# Shaping a minibinder against a PaaI family thioesterase

An arginine stands in a short loop between two strands of the target, a PaaI family thioesterase from Actinomadura. Around it lie a threonine, a lysine and a stretch of largely hydrophobic strand surface. A 69-residue minibinder meets this site with two helices and the loop that joins them.

Target sequence: MTVKPEEILRDDFAPWVLELGLVVEEVAEDGTVVLRLPWSDRLAREGGALSGQALMAAADTAVVIAVSVAKGGFVPMTTVQLSTSFQRPVMGRDVLVGVHLSKLGRTLAFAEIDMTVGGTTVAHASAVYAILE

Starting binder: SSEEEEFLRRILRRILEGLLEGDANFDEFIRIIRGIDNPGAEDLLMEVVDEDPDVDEDLKERIREALSQ

Predicted complex (target, then binder):
Amino acid sequence: MTVKPEEILRDDFAPWVLELGLVVEEVAEDGTVVLRLPWSDRLAREGGALSGQALMAAADTAVVIAVSVAKGGFVPMTTVQLSTSFQRPVMGRDVLVGVHLSKLGRTLAFAEIDMTVGGTTVAHASAVYAILE
Amino acid sequence: SSEEEEFLRRILRRILEGLLEGDANFDEFIRIIRGIDNPGAEDLLMEVVDEDPDVDEDLKERIREALSQ
Repeated sequence: MTVKPEEILRDDFAPWVLELGLVVEEVAEDGTVVLRLPWSDRLAREGGALSGQALMAAADTAVVIAVSVAKGGFVPMTTVQLSTSFQRPVMGRDVLVGVHLSKLGRTLAFAEIDMTVGGTTVAHASAVYAILE
Repeated sequence: SSEEEEFLRRILRRILEGLLEGDANFDEFIRIIRGIDNPGAEDLLMEVVDEDPDVDEDLKERIREALSQ
């Protein structure tokens, strides 16, 4: 049986990460992964927009899922760089967090993360992860 | 602390191995190292590089020169 990303998400992250409520929407054969970040008032900042911290946490979690799926199971890794551009505020909407691994080697993963609402990009991140085995 | 230094060395070793295996090109390697933004990271990298038998003297010097710019 292949690795189920829902089990990695449930079993291999700190409890506060689980409180994001991330849902696996898609896992493609090419390693593309889409998670959904459900709207929660808890994650909004003053003024009602989704916090950038929530978007960054969702992006980071999604990369770990994508790398672990591509490797056939959870692998320990650490974020080296996660550079995020916040392009549109998110108001009361779920966010799709799509991860593409532009490079995946034995020791490094390079990822691009497109976060969308209704097909429109609201944030984008570029990331480098070190795979610790 | 010793634990923090050991963790950083492990990360730096993974990044160096990425260069040696072609997962990162040289410019990407230097950009990643400089992005760590820790003044001790470059010194620790050179220790890791000096210890690695797969890094020849020409590559060590190229890394050293790039980081000094």

Every structure and outcome here is a computer prediction, and none has been tested in the laboratory.

The binder's first helix runs past the target's Thr78, Leu132, Thr107 and that arginine, Arg106. Its loop lies near Lys103, and its second helix covers Gln81, Phe110 and Val128. Residues numbered 78 and above belong to the target, while lower numbers belong to the binder. Each step is made on the baseline, the best design so far.

## Phe7→Asn and Arg14→Tyr

In the first helix, Phe7 rests on the target's Leu132. Arg14 lies against Thr107, bonds to it through its own backbone, and hydrogen bonds to the backbone of Ile131 and Leu132. It also sits near the like charge of Arg106. What happens with a small amide at 7 and a ring at 14?

The modelled interface holds about level, and the baseline stays. Asn7 finds no lasting partner, while Tyr14 lies across Thr107, Ala130 and Leu132 without the arginine's hydrogen bonds. Elsewhere, Ile15 reaches Val80 and Ile11 leaves Thr78, so gains and losses may cancel.

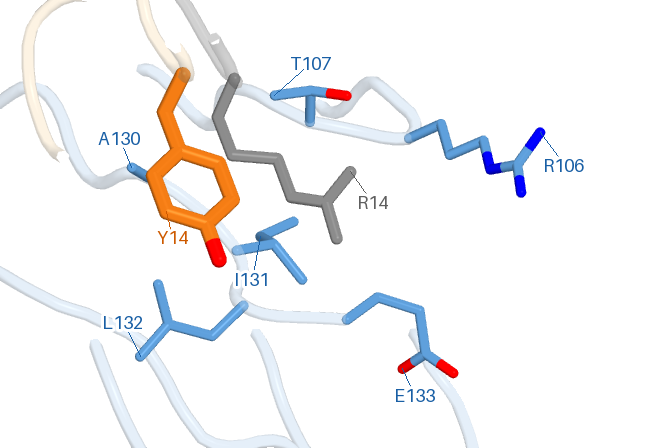
Arg14→Tyr near Arg106, Thr107, Ala130 and Leu132, with the old side chain gray, the new one orange and target residues blue. Throughout, dashed lines are the polar contacts of just the one model drawn; the discussion ignores those that don't recur across predictions.

## Arg14→Tyr

Here Phe7 remains, and only Arg14 is replaced, with its hydrogen bonds and its charge beside Arg106. How does tyrosine do alone?

This design is predicted to bind more weakly and is dropped. The ring again covers Thr107, Ala130 and Leu132, but the backbone bonds from positions 14 and 18 to Thr107 disappear, as does Arg10's bond to Leu132. A bulky ring may disturb the seating of the helix. The same bonds vanish in the previous step, however, and the contacts do not explain why that pair fares better.

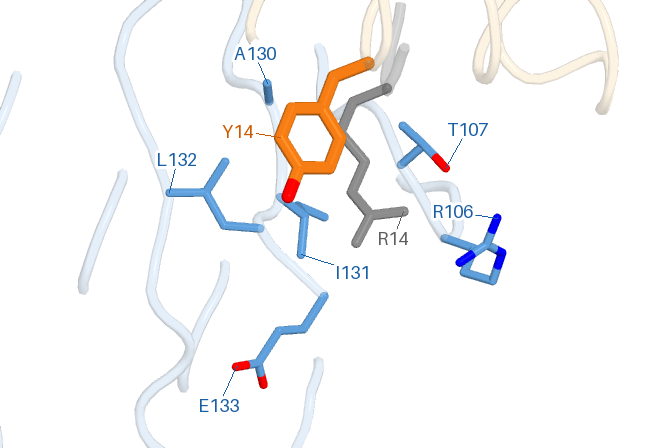
Arg14→Tyr as a single change, beside the target's Thr107, Ala130, Ile131 and Leu132.

## Asp23→Gln

Asp23, in the binder's loop, bonds through its backbone to Lys103 and also hydrogen bonds to the backbone of Arg106. Does a longer, uncharged side chain make a difference?

Predicted binding hardly moves, so Asp23 stays. Gln23 leans on Gly105 and bonds to the backbone of Leu108, apparently trading one polar arrangement for another of similar worth.

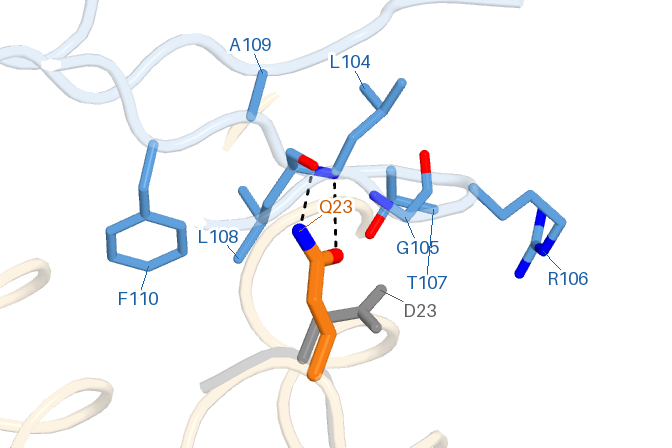
Asp23→Gln beside the target segment from Leu104 to Phe110.

## Glu21→Tyr and Arg31→His

Glu21, in the first helix, forms a salt bridge with Arg106. Arg31, in the second, only grazes Gln81 and Phe110. What do rings in both places bring?

The modelled interface is about as good as before, and neither change is kept. Tyr21 lies against Arg106 and Thr107, and His31 brushes Gln81. Glu17 also loses its salt bridge to Arg106, but Arg14 no longer sits close to that charge. Ring contact and reduced repulsion may offset the lost ion pairs.

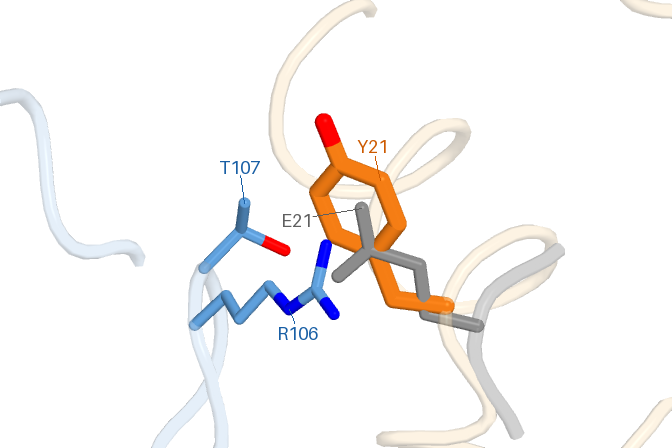
Glu21→Tyr next to the target's Arg106 and Thr107.

## Ile11→Tyr and Glu28→Ala

Ile11 sits against Thr78, and Glu28 in the second helix pairs with the target's Lys103. How does the design respond when one grows and the other loses its charge?

The modelled interface deteriorates sharply, and the pair is discarded. No reliable bound arrangement emerges, so there are no new contacts to read. Crowding near Thr78 and the missing salt bridge are both plausible causes.

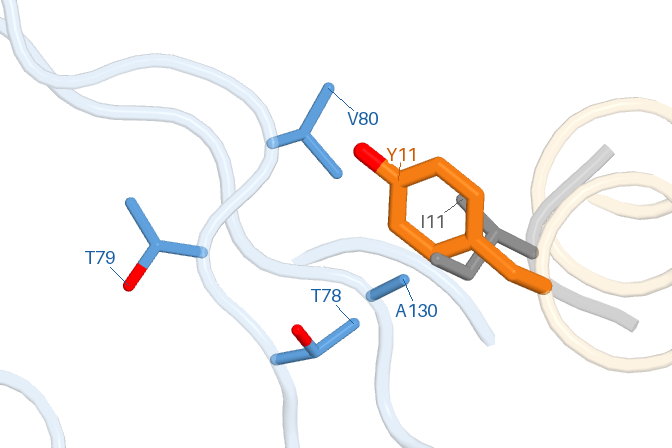
Ile11→Tyr with the target's Thr78, Thr79, Val80 and Ala130.

## Glu28→Lys and Ile32→Phe

Glu28, the partner of Lys103, now reverses its charge. Ile32, which rests on Phe110 and Val128 and bonds through its backbone to Gln81, becomes aromatic. Where does that leave the second helix?

Binding is predicted to be far weaker, and the baseline stands. The binder cannot be placed with confidence. Lysine facing lysine could repel, and phenylalanine could overfill the space at 32. Both designs that replace Glu28 fare very poorly, though each carries a second change.

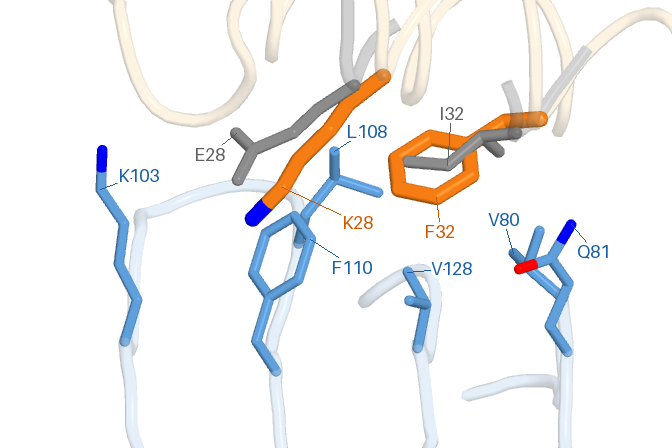
Ile32→Phe and Glu28→Lys near the target's Gln81, Lys103, Phe110 and Val128.

## Ile32→Leu

Ile32 touches Phe110 and Val128, with its backbone bonded to Gln81. Does it matter where the side chain branches?

The modelled interface is essentially unchanged, and isoleucine remains. Leu32 contacts Gln81 and Val128 but gives up Phe110 and the backbone bond. An aliphatic group of the same size seems to serve about equally well.

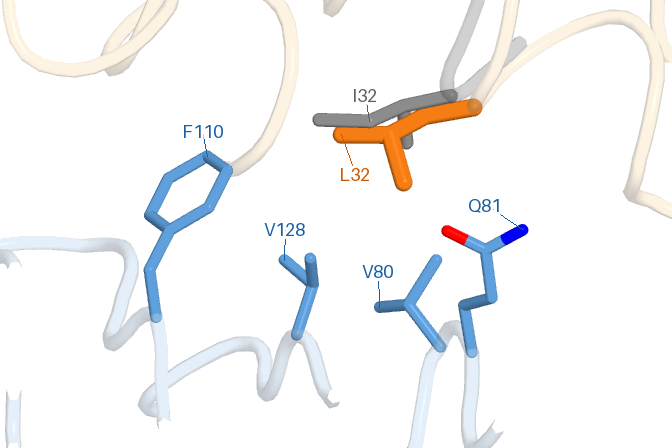
Ile32→Leu among the target's Val80, Gln81, Phe110 and Val128.

## Arg14→Leu and Arg31→Val

Arg14 bonds to Thr107, Ile131 and Leu132 close to the charge of Arg106, while Arg31 skims Gln81 and Phe110. What if both become aliphatic?

There is little difference in predicted binding, so both arginines stay. Leu14 keeps the backbone bond to Thr107 and touches Thr107, Ala130 and Leu132. Val31 scarcely reaches Gln81. Relief from repulsion may be balanced by lost hydrogen bonds, including Arg10's to Leu132.

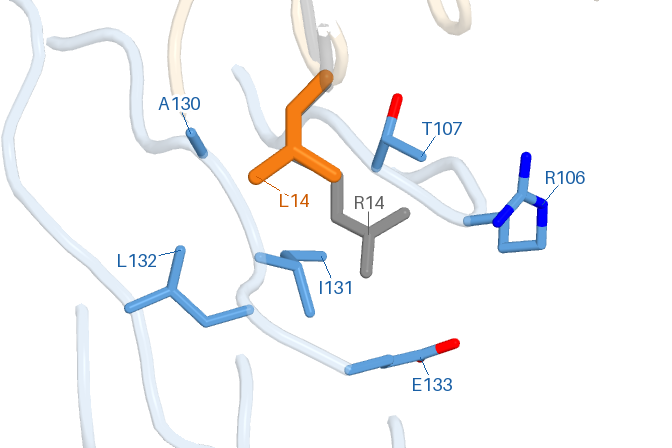
Arg14→Leu beside the target's Arg106, Thr107, Ala130 and Leu132.

## Asp23→Glu and Ile36→Gln

Asp23 bonds to Lys103 and the Arg106 backbone, and Ile36 in the second helix lies just within reach of Val80 and Gln81. What comes of a longer acid and a polar replacement for isoleucine?

The modelled interface neither improves nor deteriorates appreciably, and the baseline carries on. Glu23 touches Gly105 and bonds to Thr107 and the backbone from Arg106 to Leu108, while the Lys103 bond goes. Gln36 remains peripheral. Extra hydrogen bonds may gain little because these groups must first give up their bonds to water.

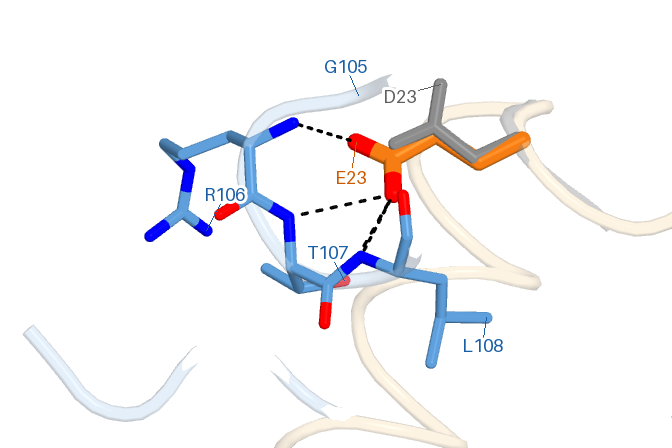
Asp23→Glu with the target's Gly105, Arg106, Thr107 and Leu108.

## Asp23→Glu and Ile32→Leu

The same change to Asp23, beside Lys103 and Arg106, now accompanies leucine in place of Ile32, over Phe110 and Val128. How do they combine?

Again, predicted binding is much the same, and neither is adopted. Glu23 makes its network with the target loop and this time keeps the Lys103 bond. Leu32 holds only Val128, and Ile15 gains Val80. A richer polar network at 23 does not appear to be enough.

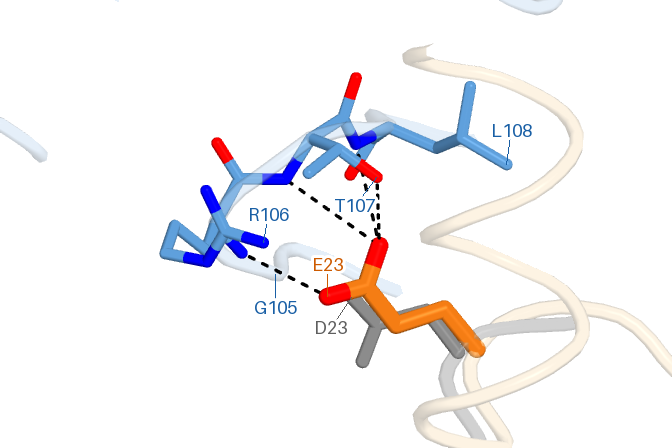
Asp23→Glu facing the target residues Gly105 to Leu108.

## Phe7→Trp and Gly35→Ala

Phe7 rests on Leu132, and Gly35 in the second helix makes only glancing contact with Gln81. What does enlarging both do?

The modelled interface deteriorates, and the changes are set aside. Trp7 still rests on Leu132, and Ala35 still only brushes Gln81. The added bulk finds no new partner, but the contacts do not reveal the cause of the decline.

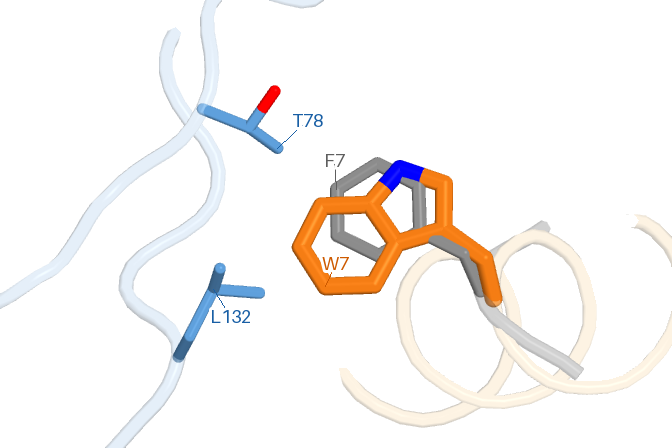
Phe7→Trp near the target's Thr78 and Leu132.

## Ile11→Val and Asp23→Phe

Ile11, against Thr78, gets shorter. Asp23, bonded to Lys103 and the Arg106 backbone, becomes hydrophobic. How does this pair fare?

The design is predicted to bind about as tightly as the baseline, which stays. Phe23 retains the backbone bond to Lys103 and spreads over Lys103, Leu104, Gly105, Leu108 and Phe110. Val11 touches Thr78 and its neighbours only faintly. A gain at 23 could be masking a loss at 11, though this step cannot separate them.

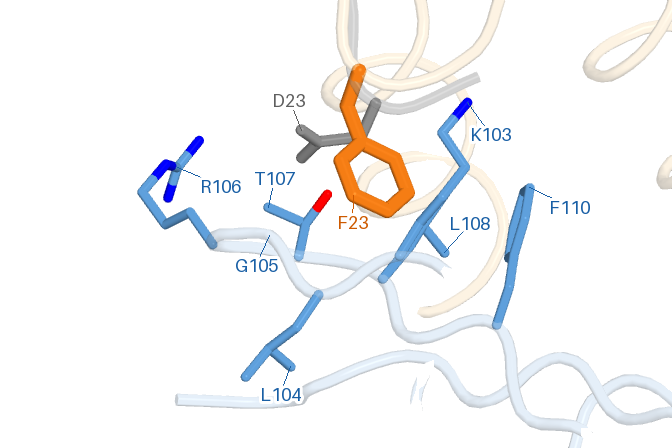
Asp23→Phe among the target's Lys103, Leu104, Gly105, Leu108 and Phe110.

## Ile32→His

Ile32 presents a hydrocarbon surface to Phe110 and Val128 and a backbone bond to Gln81. What does a polar ring do there?

Weaker binding is predicted, so Ile32 stays. His32 touches Val80 and Gln81 as well as Phe110 and Val128, yet the backbone bond is gone, and so is the salt bridge from Glu28 to Lys103. The ring probably suits this greasy patch poorly and may shift the helix.

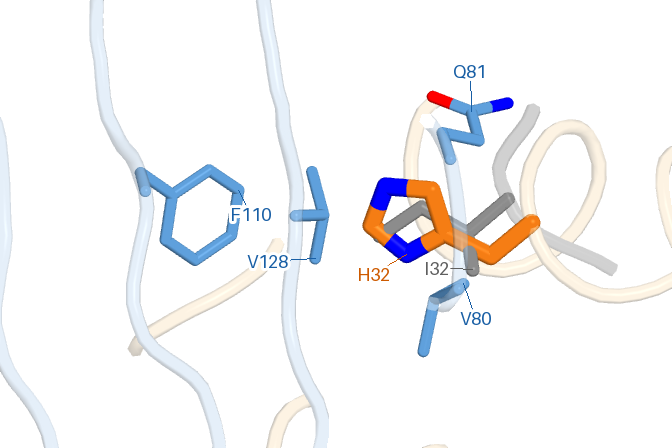
Ile32→His with the target's Val80, Gln81, Phe110 and Val128.

## Arg14→Ala

Arg14 contacts Thr107 and bonds to the Ile131 and Leu132 backbone, with Arg106 close by. What happens when only a methyl group remains?

The modelled interface improves, and this design becomes the baseline. Ala14 keeps the backbone bond to Thr107, while the arginine's other contacts and its repulsion go. Charge is unlikely to be the whole explanation, since tyrosine and leucine also remove it. A small residue that favors helices may let the backbone sit more comfortably against Thr107.

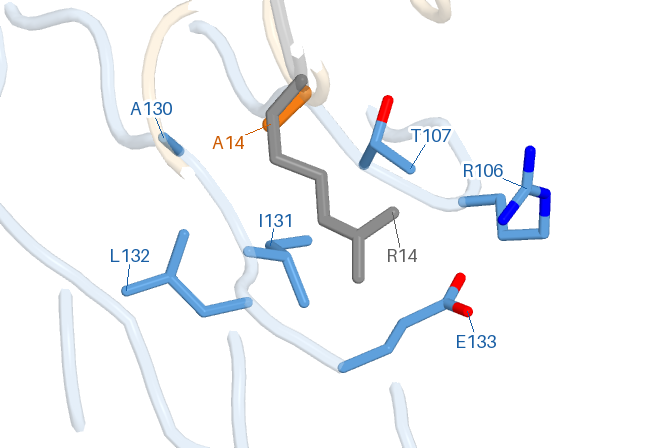
Arg14→Ala beside the target's Arg106, Thr107, Ala130 and Leu132.

## Ala24→Tyr

On the baseline carrying Ala14, the loop residue Ala24 lies against the target's Phe110. What does it mean to put one aromatic ring next to another here?

The design is predicted to bind far more weakly, and Ala24 is retained. With no trustworthy placement of the binder, the reason is uncertain. Alanine already reaches Phe110, so there is probably no room for a ring.

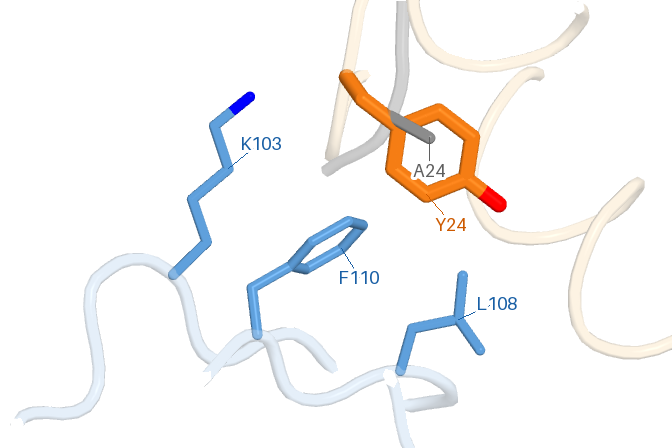
Ala24→Tyr near the target's Lys103, Leu108 and Phe110.

## Glu17→Ile and Asp23→Leu

In this baseline, Glu17 in the first helix pairs with Arg106 and touches Thr107, and Asp23 holds just its backbone bond to Lys103. What follows when both acids become aliphatic?

Tighter binding is predicted, and both changes join the baseline. Ile17 gives up the salt bridge but stays on Thr107, which Ala14 now also presses against. Leu23 keeps the backbone bond and nestles among Lys103, Leu104, Gly105, Leu108 and Phe110. Burying more nonpolar surface is a likely reason. Phenylalanine covers the same patch in a design with no net gain, however, so leucine cannot be credited alone.

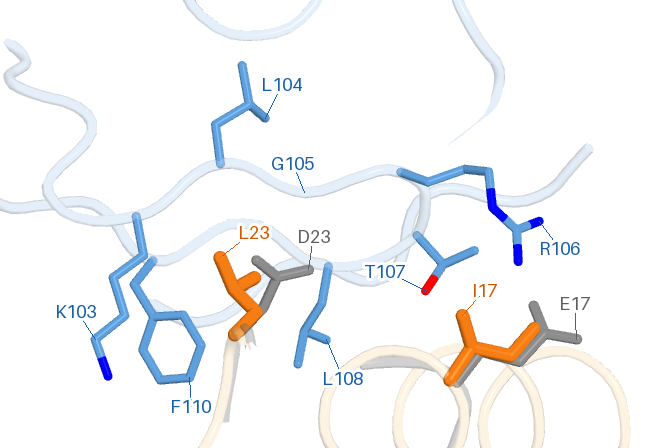
Asp23→Leu and Glu17→Ile around the target's Lys103 to Leu108 and Phe110.

## What this target wants from a binder

The best design carries Arg14→Ala, Glu17→Ile and Asp23→Leu. Its interface is modelled with confidence, and it is predicted to bind more tightly than the starting binder.

Final binder: SSEEEEFLRRILRAILIGLLEGLANFDEFIRIIRGIDNPGAEDLLMEVVDEDPDVDEDLKERIREALSQ

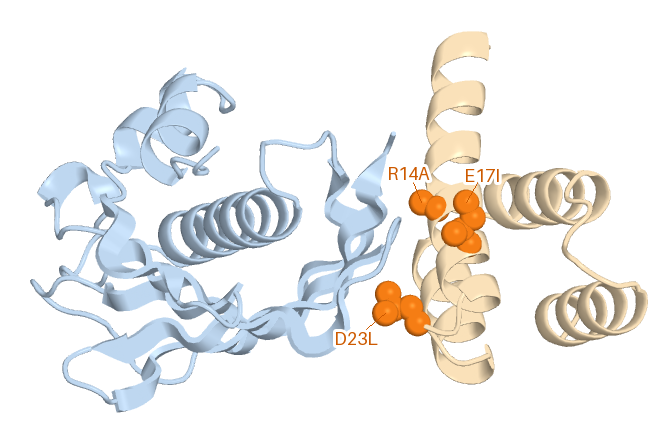
The final complex, with the target pale blue, the binder pale orange and the side chains that differ from the start as orange spheres.

Along the first helix, the predictions favor a small residue at 14, with its backbone bonded to the target's Thr107, and accept isoleucine beside it at 17. Phe7, Arg10 and Ile11 cover Thr78 and Leu132, although Phe7 can be lost in one pairing without net cost. Glu21 supplies the remaining salt bridge to Arg106.

In the loop, they favor leucine at 23, together with Ile17, over the patch formed by Lys103, Leu104, Gly105, Leu108 and Phe110. Polar replacements at 23 bring no gain, and position 24 does best kept small. In the second helix, they favor isoleucine or leucine at 32 over Val128 and appear to favor an acid at 28 opposite Lys103. Positions 31, 35 and 36 make little contact.

The predictions argue against tyrosine at 14 or 24 and histidine at 32. Larger rings at 7, 11 and 32, and the loss of Glu28, also call for caution, though those results come from paired changes.